The target was dihydrofolate reductase from Staphylococcus haemolyticus, the enzyme that reduces dihydrofolate to tetrahydrofolate.

Target sequence: MWSFLKISLIVAMDKKRVIGKDNDIPWRISSDWEYVKNTTKGHAIILGRKNLQSIGRALPDRRNIILTRDKNFNFKDCEIAHSIEAAFKLCENEEEVFIFGGEQIYVMFLPYVEKMYVTKIHHEFEGDTFFPVVNFDDWKEVSVEKGIKDEKNPYDYYFHIYERIR

Starting minibinder, 83 residues: MGFLKKLFSKEPKSPLDAVITMNGLKKAAKKIAKKVPESEMEDFKKEVREVKNNILEALKKNFPKSPDYEPILTLLKAMLKVR

Structure prediction before any mutation:
């Protein structure tokens, strides 16, 4: 019997890699949120305390692993890790785990990520948190799909999937 | 057969290079296992375990005091399990 753990990452960002402003996201694109929920359903997610508190609840139908230095932090339906090693130990029997953000979590785990799900929003928002700069020569785009633009999704946006080459 | 052992004989040059190397082994094992007859599967698994252990031992030998050692060791063990 074979078991393979994959470290994946999922993020939505604008043209300047903005991912947040004032502990929230600067856009509302319901199809992207649904894509994020469907893509990560049944898998573990690793996220920071502030990201969890912004969402306001553990996402159902998946393991929510919160990486925080706060030894007193607890949250309903979440597992808590205080180091990268502890987070990996919690995920040792998972097939796929998703690095879910925010900015510091992306920075910490990016070296270990082998697959990225990137929603690129073709707009410039004001923001104070950013996805780290990535050398895309190290990545192969394996999929791109245009999102539907409508009243609930008022921007041009594309769902990209990248796999690490090196 | 010694194909994987030969292909992955080079020791990692850094803790992160060990992750890249294990990912390469994982991908190769996944692809080759689809083509291995059932009668040869246990011998193939044994080779994969040997190569995996060589990567783990190289990490321990060459980088035991790296701050990345423990998180990378934990990750490498989970990336590829053969039972």
């Amino acid at each position: 019997m074979w078991s393979f753990l994959k470290i994946s990452l999922i993020v939505a960002m604008d043209k300047k890699r903005v991912i947040g402003k004032d502990n929230d996201i600067p856009w509302r694109i319901s199809s992207d949120w649904e894509y994020v929920k469907n893509t990560t359903k049944g898998h573990a997610i690793i996220l920071g305390r502030k990201n969890l508190q912004s969402i306001g609840r553990a996402l159902p139908d998946r393991r929510n692993i919160i990486l925080t230095r706060d030894k007193n932090f607890n949250f309903k339906d979440c597992e808590i890790a205080h180091s990268i090693e502890a987070a990996f130990k919690l995920c040792e029997n998972e097939e796929e785990v998703f690095i879910f953000g925010g900015e510091q979590i992306y920075v910490m785990f990016l070296p270990y990520v082998e697959k990225m799900y990137v929603t690129k929003i073709h707009h410039e928002f004001e923001g104070d948190t950013f996805f780290p700069v990535v050398n895309f020569d190290d990545w192969k785009e394996v999929s791109v799909e245009k999102g539907i633009k409508d009243e609930k999704n008022p921007y041009d946006y594309y769902f990209h999937i990248y796999e690490r080459i090196r | 057969m010694g194909f994987l052992k030969k292909l992955f004989s080079k020791e990692p040059k850094s803790p992160l290079d060990a992750v890249i190397t294990m990912n390469g082994l994982k991908k190769a094992a996944k692809k080759i296992a689809k083509k291995v007859p059932e009668s040869e599967m246990e011998d193939f698994k044994k080779e994969v375990r040997e190569v995996k252990n060589n990567i783990l031992e190289a990490l321990k030998k060459n980088f035991p005091k790296s701050p990345d050692y423990e998180p990378i060791l934990t990750l490498l063990k989970a990336m590829l399990k053969v039972r």

The site on the target comprised an N-terminal strand bearing Trp2 and Phe4, a helical surface including Ile84, Phe88, Pro111 and Tyr112, and polar loop residues such as Glu92, Asn93 and Glu114. The binder met it with helices 2, 3 and 4 and a C-terminal strand that paired with the target's strand. All structures and binding outcomes described here were computed, and none had experimental support. Each mutant was made from the best design so far, the incumbent, and compared with it.

## Mutant 1: positions 33 and 71

The binder received glutamate in place of Ala33, which touched the target's Trp2, and alanine in place of Pro71, which rested on the target's Ile84, Glu85 and Phe88. In the prediction, this looked like neither a better nor a worse binder than the incumbent. Glu33 hydrogen-bonded to Trp2, and Ala71 kept the proline's partners, suggesting that a small side chain could substitute for the ring.

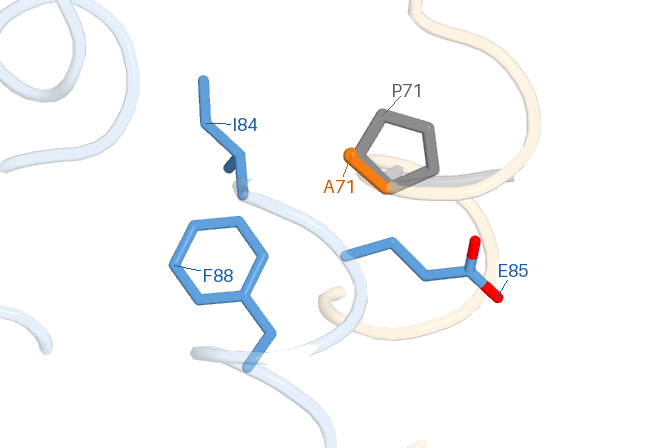
Alanine (orange) in place of Pro71 (gray), with the target's Ile84, Glu85 and Phe88 (blue). Here and below, any dashes link polar atoms that lie close in one sampled model; the description keeps to bonds found in a majority of the models.

## Mutant 2: positions 23 and 79

Histidine stood in place of Asn23, which grazed the target's Glu114, and isoleucine in place of Met79, whose backbone bonded to that of the target's Leu5. Predicted binding was slightly impaired. His23 hydrogen-bonded to Glu114 and Ile79 preserved the backbone bond, so the contacts did not explain the loss.

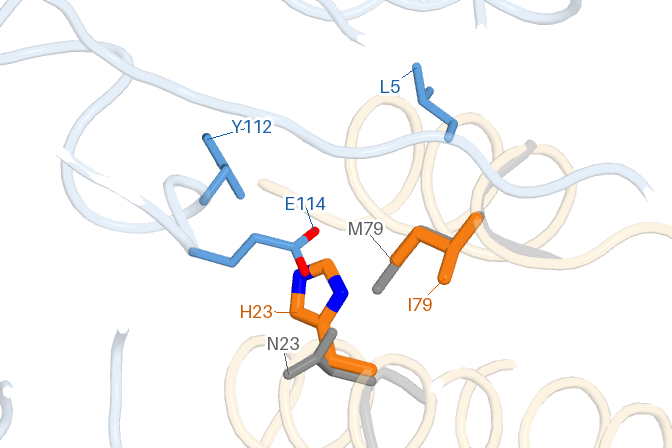
Isoleucine in place of Met79 and histidine in place of Asn23, with the target's Leu5, Tyr112 and Glu114.

## Mutant 3: positions 74 and 80

Aspartate was put in place of Thr74, which lay against the target's Phe88 and Lys89, and glutamate in place of Leu80, which covered the target's Trp2 and Phe4. This sequence was predicted to bind far more loosely. No reliable pose emerged. Carboxylates would probably be costly to bury against these aromatic rings, but the two effects could not be separated.

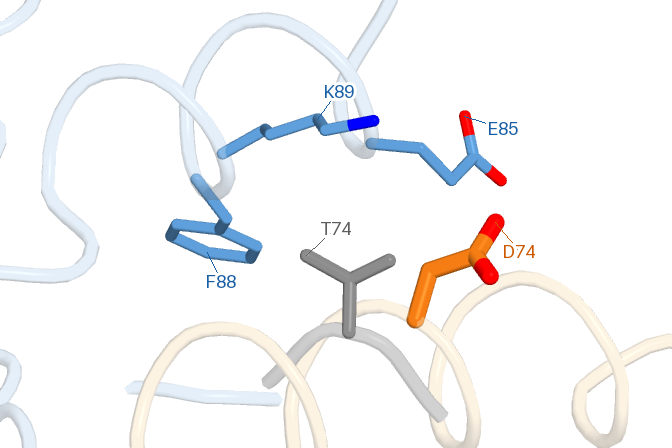
Aspartate in place of Thr74, with the target's Glu85, Phe88 and Lys89.

## Mutant 4: positions 74 and 79

Helix 4 took tyrosine in place of Thr74, beside the target's Phe88 and Lys89, and tryptophan in place of Met79, the backbone partner of the target's Leu5. The prediction was for greatly reduced binding. The complex could not be modelled with confidence. One or both large rings may have crowded the helix away from the target.

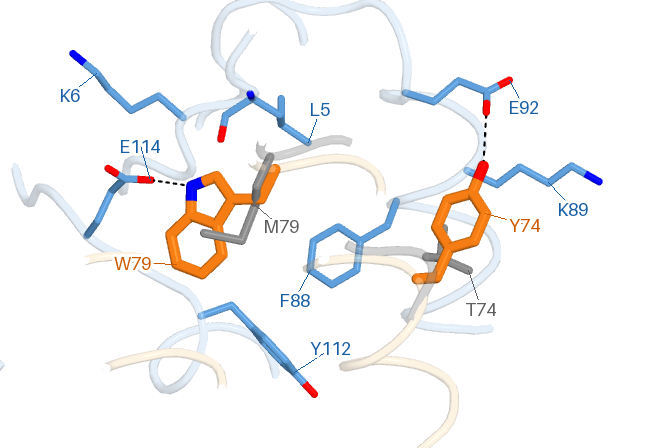
Tryptophan in place of Met79 and tyrosine in place of Thr74, with target residues including Leu5, Phe88 and Lys89.

## Mutant 5: positions 26 and 33

Helix 2 carried arginine in place of Lys26 and leucine in place of Ala33. On the target, the lysine had touched Phe4, bonded to the Leu5 backbone and formed a salt bridge with Glu114, while the alanine had touched Trp2. On this prediction, the pair made binding stronger, and the mutant became the incumbent.

Arg26 gave up the backbone bond but kept its other contacts and reached the target's Lys6. Leu33 spanned both Trp2 and Phe4. Fuller burial of those rings was a plausible cause, although neither mutation was tested alone.

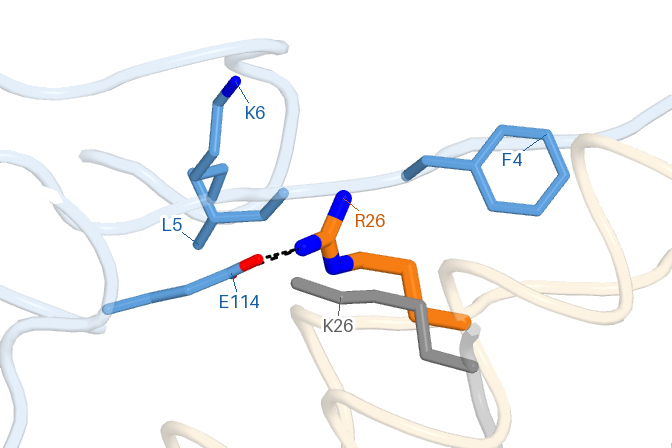
Arginine in place of Lys26, with the target's Phe4, Leu5, Lys6 and Glu114.

## Mutant 6: positions 16 and 81

Asparagine went in place of Leu16, which sat on the target's Pro111 and Tyr112, and histidine in place of Lys81, which engaged the target's Ser3, Glu92 and Asn93. The modelled mutant looked like a worse binder than the incumbent. Asn16 only brushed Pro111. His81 held Ser3 and the Glu92 backbone, but lacked the lysine's salt bridge to Glu92 and hydrogen bond to Asn93. Either the nonpolar or the polar losses could have been responsible.

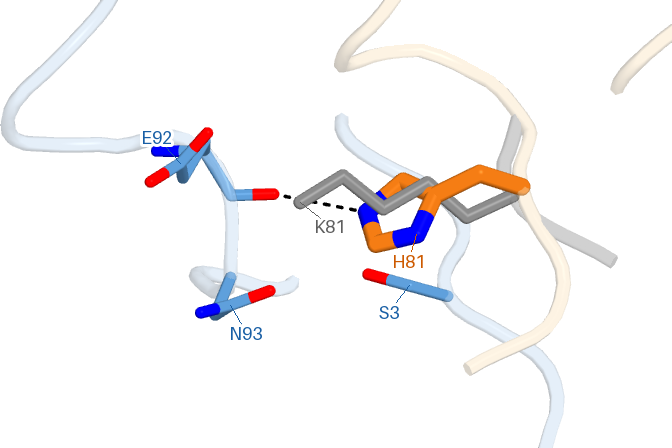
Histidine in place of Lys81, with the target's Ser3, Glu92 and Asn93.

## Mutant 7: positions 20 and 30

This mutant had arginine in place of Ile20, which leaned on the target's Arg166, and glutamate in place of Lys30, which touched the target's Phe4. Predicted binding was slightly improved, and both mutations were carried forward. Arg20 hydrogen-bonded to the backbone of the target's Pro111 and lay against its Arg164, while Glu30 stayed on Phe4. The new bond may have outweighed the repulsion between neighbouring arginines.

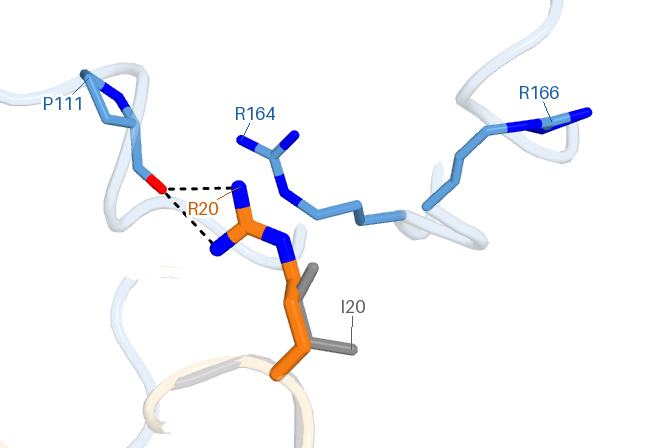
Arginine in place of Ile20, with the target's Pro111, Arg164 and Arg166.

## Mutant 8: positions 26 and 83

Phenylalanine stood in place of Arg26, which contacted the target's Phe4, Lys6 and Glu114, and methionine in place of Arg83, which paired with the backbone of the target's Met1. The sequence was predicted to bind much more loosely. Phe26 retained only Phe4, and the binder's Glu30 and Leu33 lost contact with that ring. Since Met83 kept its backbone bond, the likelier cause was an uncharged, rigid ring unsettling helix 2.

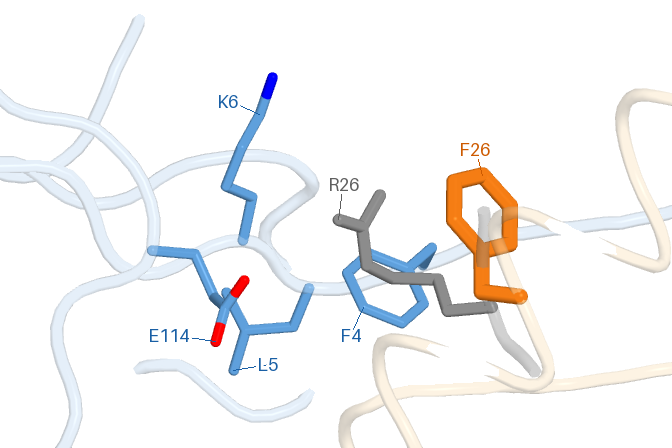
Phenylalanine in place of Arg26, with the target's Phe4, Leu5, Lys6 and Glu114.

## Mutant 9: positions 78 and 80

The mutations were isoleucine in place of Ala78, which touched the target's Glu92, and valine in place of Leu80, which touched the target's Phe4. The prediction was for slightly enhanced binding, making this the incumbent. Ile78 additionally reached the target's Leu5 and Phe88, and Val80 remained on Phe4. Isoleucine probably filled spare nonpolar space, and valine's preference for strands may also have helped.

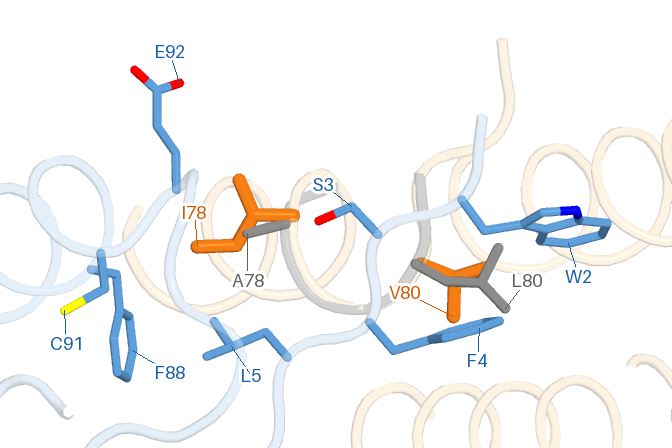
Isoleucine in place of Ala78 and valine in place of Leu80, with target residues including Phe4, Leu5, Phe88 and Glu92.

## Mutant 10: positions 26 and 28

Lysine returned in place of Arg26, which now lay on the target's Phe4 and Lys6 without a salt bridge, and leucine went in place of Ala28, which had no persistent target contact. On this prediction, binding was no different. Lys26 exchanged Lys6 for bonds to the target's Leu5 backbone and Glu114, while Leu28 found no partner. Either long, basic side chain apparently served at position 26.

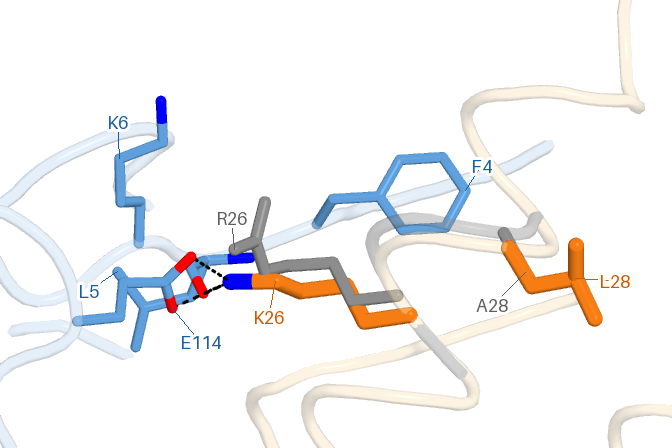
Lysine in place of Arg26 and leucine in place of Ala28, with the target's Phe4, Leu5, Lys6 and Glu114.

## Mutant 11: positions 45 and 71

Tryptophan was put in place of Lys45, a helix 3 neighbour of the target's Trp2, and lysine in place of Pro71, seated on the target's Ile84, Glu85 and Phe88. In the model, this looked like a worse binder than the incumbent. Trp45 touched both Trp2 and Phe4 of the target, but the binder's Leu33 lost Phe4. Lys71 left the proline's seat for the target's Tyr112. Either larger residue may have disturbed an existing fit.

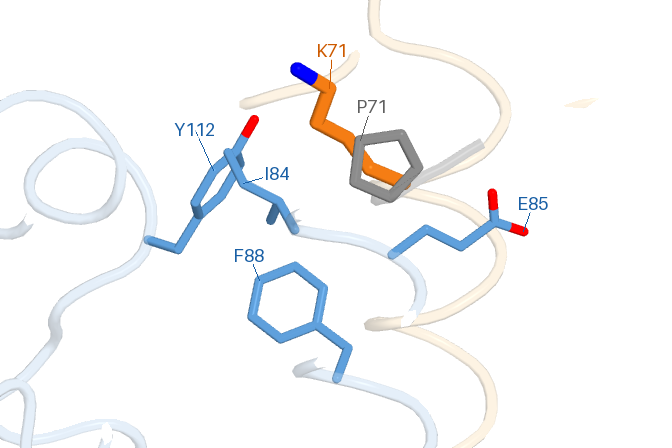
Lysine in place of Pro71, with the target's Ile84, Glu85, Phe88 and Tyr112.

## Mutant 12: positions 72 and 80

The binder took leucine in place of Ile72, which met the target's Tyr112, and glutamate in place of Val80, which met the target's Phe4. Computed binding was severely impaired. Neither new residue held a lasting contact, and the contacts of helix 2 shifted. As in mutant 3, a large loss accompanied glutamate at position 80, suggesting that charge was poorly tolerated there, though it was never tested alone.

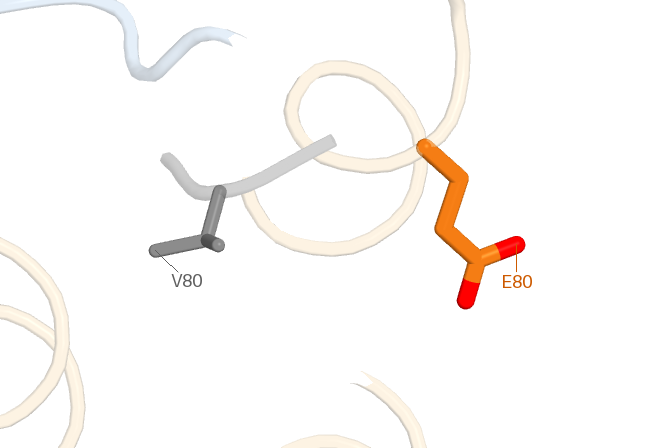
Glutamate in place of Val80, with the old binder laid onto the new pose and no target residue near enough to draw.

## Mutant 13: positions 29 and 44

Valine stood in place of both Ala29, beside the target's Phe4, and Phe44, beside the target's Trp2. The sequence was predicted to bind about as tightly as the incumbent. Val29 touched both rings, and Val44 still reached Trp2. These positions may have tolerated a range of nonpolar sizes, or the two effects may have cancelled.

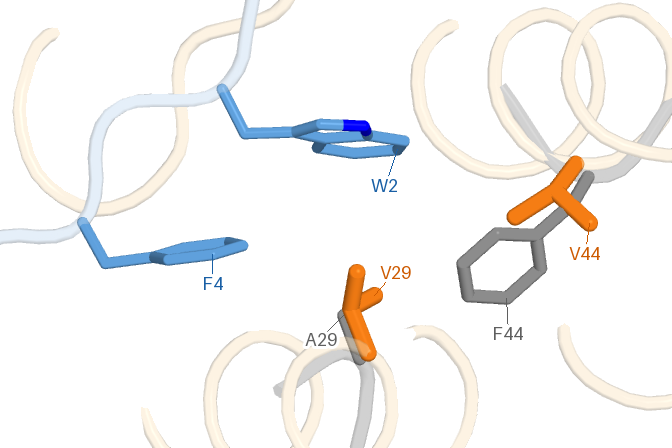
Valine in place of both Ala29 and Phe44, with the target's Trp2 and Phe4.

## Mutant 14: positions 20 and 83

Lysine went in place of Arg20, by now bonded to the backbones of the target's Pro111 and Arg166, and phenylalanine in place of Arg83, paired with the target's Met1. The prediction was for essentially no effect on binding. Lys20 kept the bond to Arg166 but not to Pro111. Phe83 preserved the pairing and spread over the target's Met1, Trp2 and Ser3. Position 83 seemed to work mainly through its backbone.

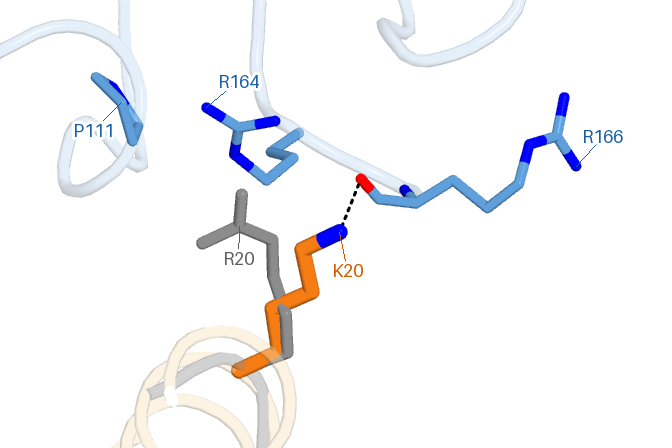
Lysine in place of Arg20, with the target's Pro111, Arg164 and Arg166.

## Mutant 15: positions 71 and 82

This mutant had alanine in place of Pro71, against the target's Ile84, Glu85 and Phe88, and isoleucine in place of Val82, against the target's Trp2. On this prediction, binding was much the same. Both replacements kept those partners, consistent with a compact residue sufficing at position 71 and either branched one at 82.

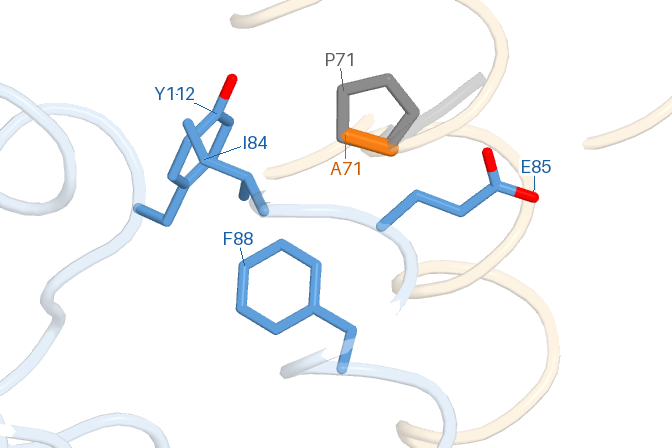
Alanine in place of Pro71, with the target's Ile84, Glu85, Phe88 and Tyr112.

## Mutant 16: positions 74 and 78

Helix 4 received isoleucine in place of Thr74, which contacted the target's Glu85, Phe88 and Lys89, and tyrosine in place of Ile78, which contacted the target's Leu5, Phe88 and Glu92. The modelled binder looked neither better nor worse than the incumbent. Ile74 kept the packing without threonine's hydrogen bond to Glu85, and Tyr78 added Lys89. Extra packing may have balanced the lost bond.

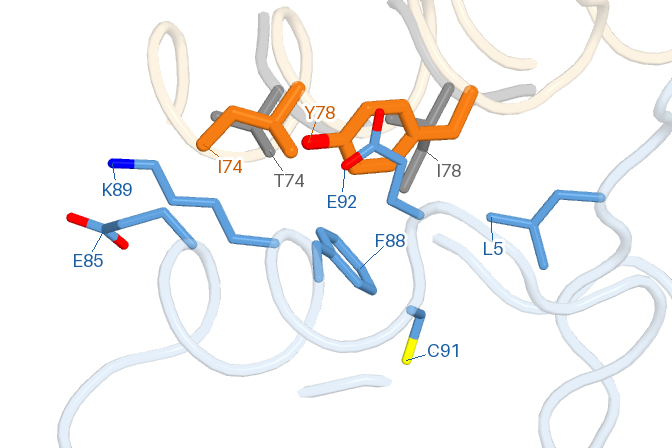
Tyrosine in place of Ile78 and isoleucine in place of Thr74, with target residues including Leu5, Glu85, Phe88 and Lys89.

## Mutant 17: positions 33 and 70

Isoleucine stood in place of Leu33, which spanned the target's Trp2 and Phe4, and lysine in place of Glu70, which lay near the like-charged Glu85 of the target. Predicted binding was about unchanged. Ile33 held both rings, and Lys70 touched Glu85 without forming a salt bridge. The original repulsion had perhaps been weak and screened by water.

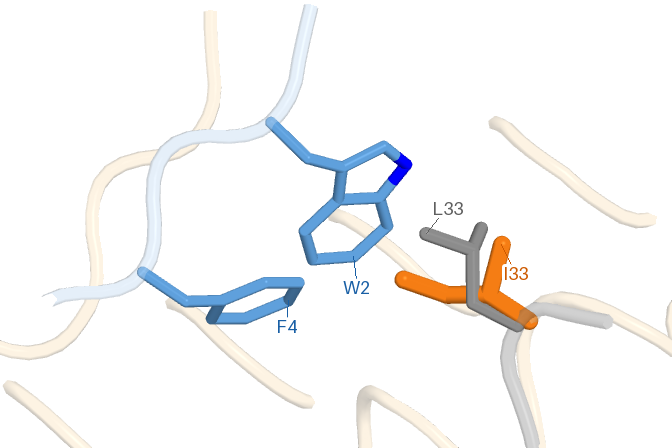
Isoleucine in place of Leu33, with the target's Trp2 and Phe4.

## The design and its interface

The best design overall was mutant 9, which had a confidently modelled interface and was predicted to bind far better than the start. It differed from the start by Arg20, Arg26, Glu30, Leu33, Ile78 and Val80.

Final sequence: MGFLKKLFSKEPKSPLDAVRTMNGLRKAAEKILKKVPESEMEDFKKEVREVKNNILEALKKNFPKSPDYEPILTLLKIMVKVR

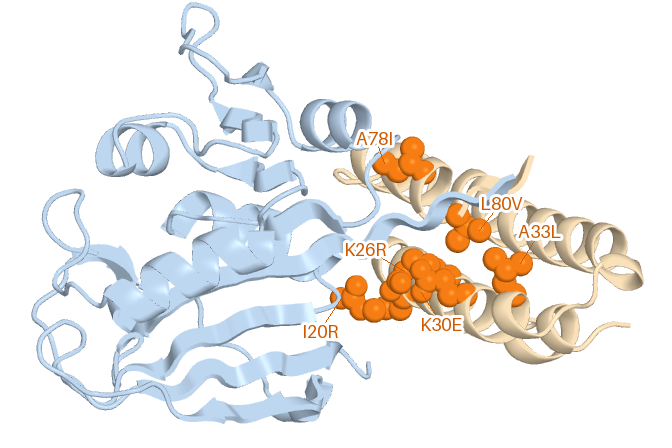
The whole final complex, with the target pale blue, the binder pale orange and the side chains that differ from the start as orange spheres.

The predictions favored a binder that enclosed the target's Trp2 and Phe4 in nonpolar side chains, with leucine or isoleucine at binder position 33 and aliphatic residues at 80 and 82, supported by positions 29, 44, 45 and 48. Backbone bonds from binder positions 79, 81 and 83 secured the strand pairing. Against the target's helical surface, the favored designs kept Leu16, Ile72 and Leu75, with proline or alanine at 71, threonine or isoleucine at 74, and isoleucine or tyrosine at 78. At the polar rim, they carried arginine or lysine at 20 and 26, and lysine at 81.

Because mutations came in pairs, the features to avoid were inferred. The predictions most consistently disfavored glutamate at binder position 80. Large predicted losses also accompanied phenylalanine at 26, aspartate or tyrosine at 74, tryptophan at 79 and leucine at 72, and smaller ones accompanied asparagine at 16, histidine at 81, tryptophan at 45 and lysine at 71. Overall, they favored well-fitted nonpolar groups on the target's aromatic rings and flexible basic side chains at the edges.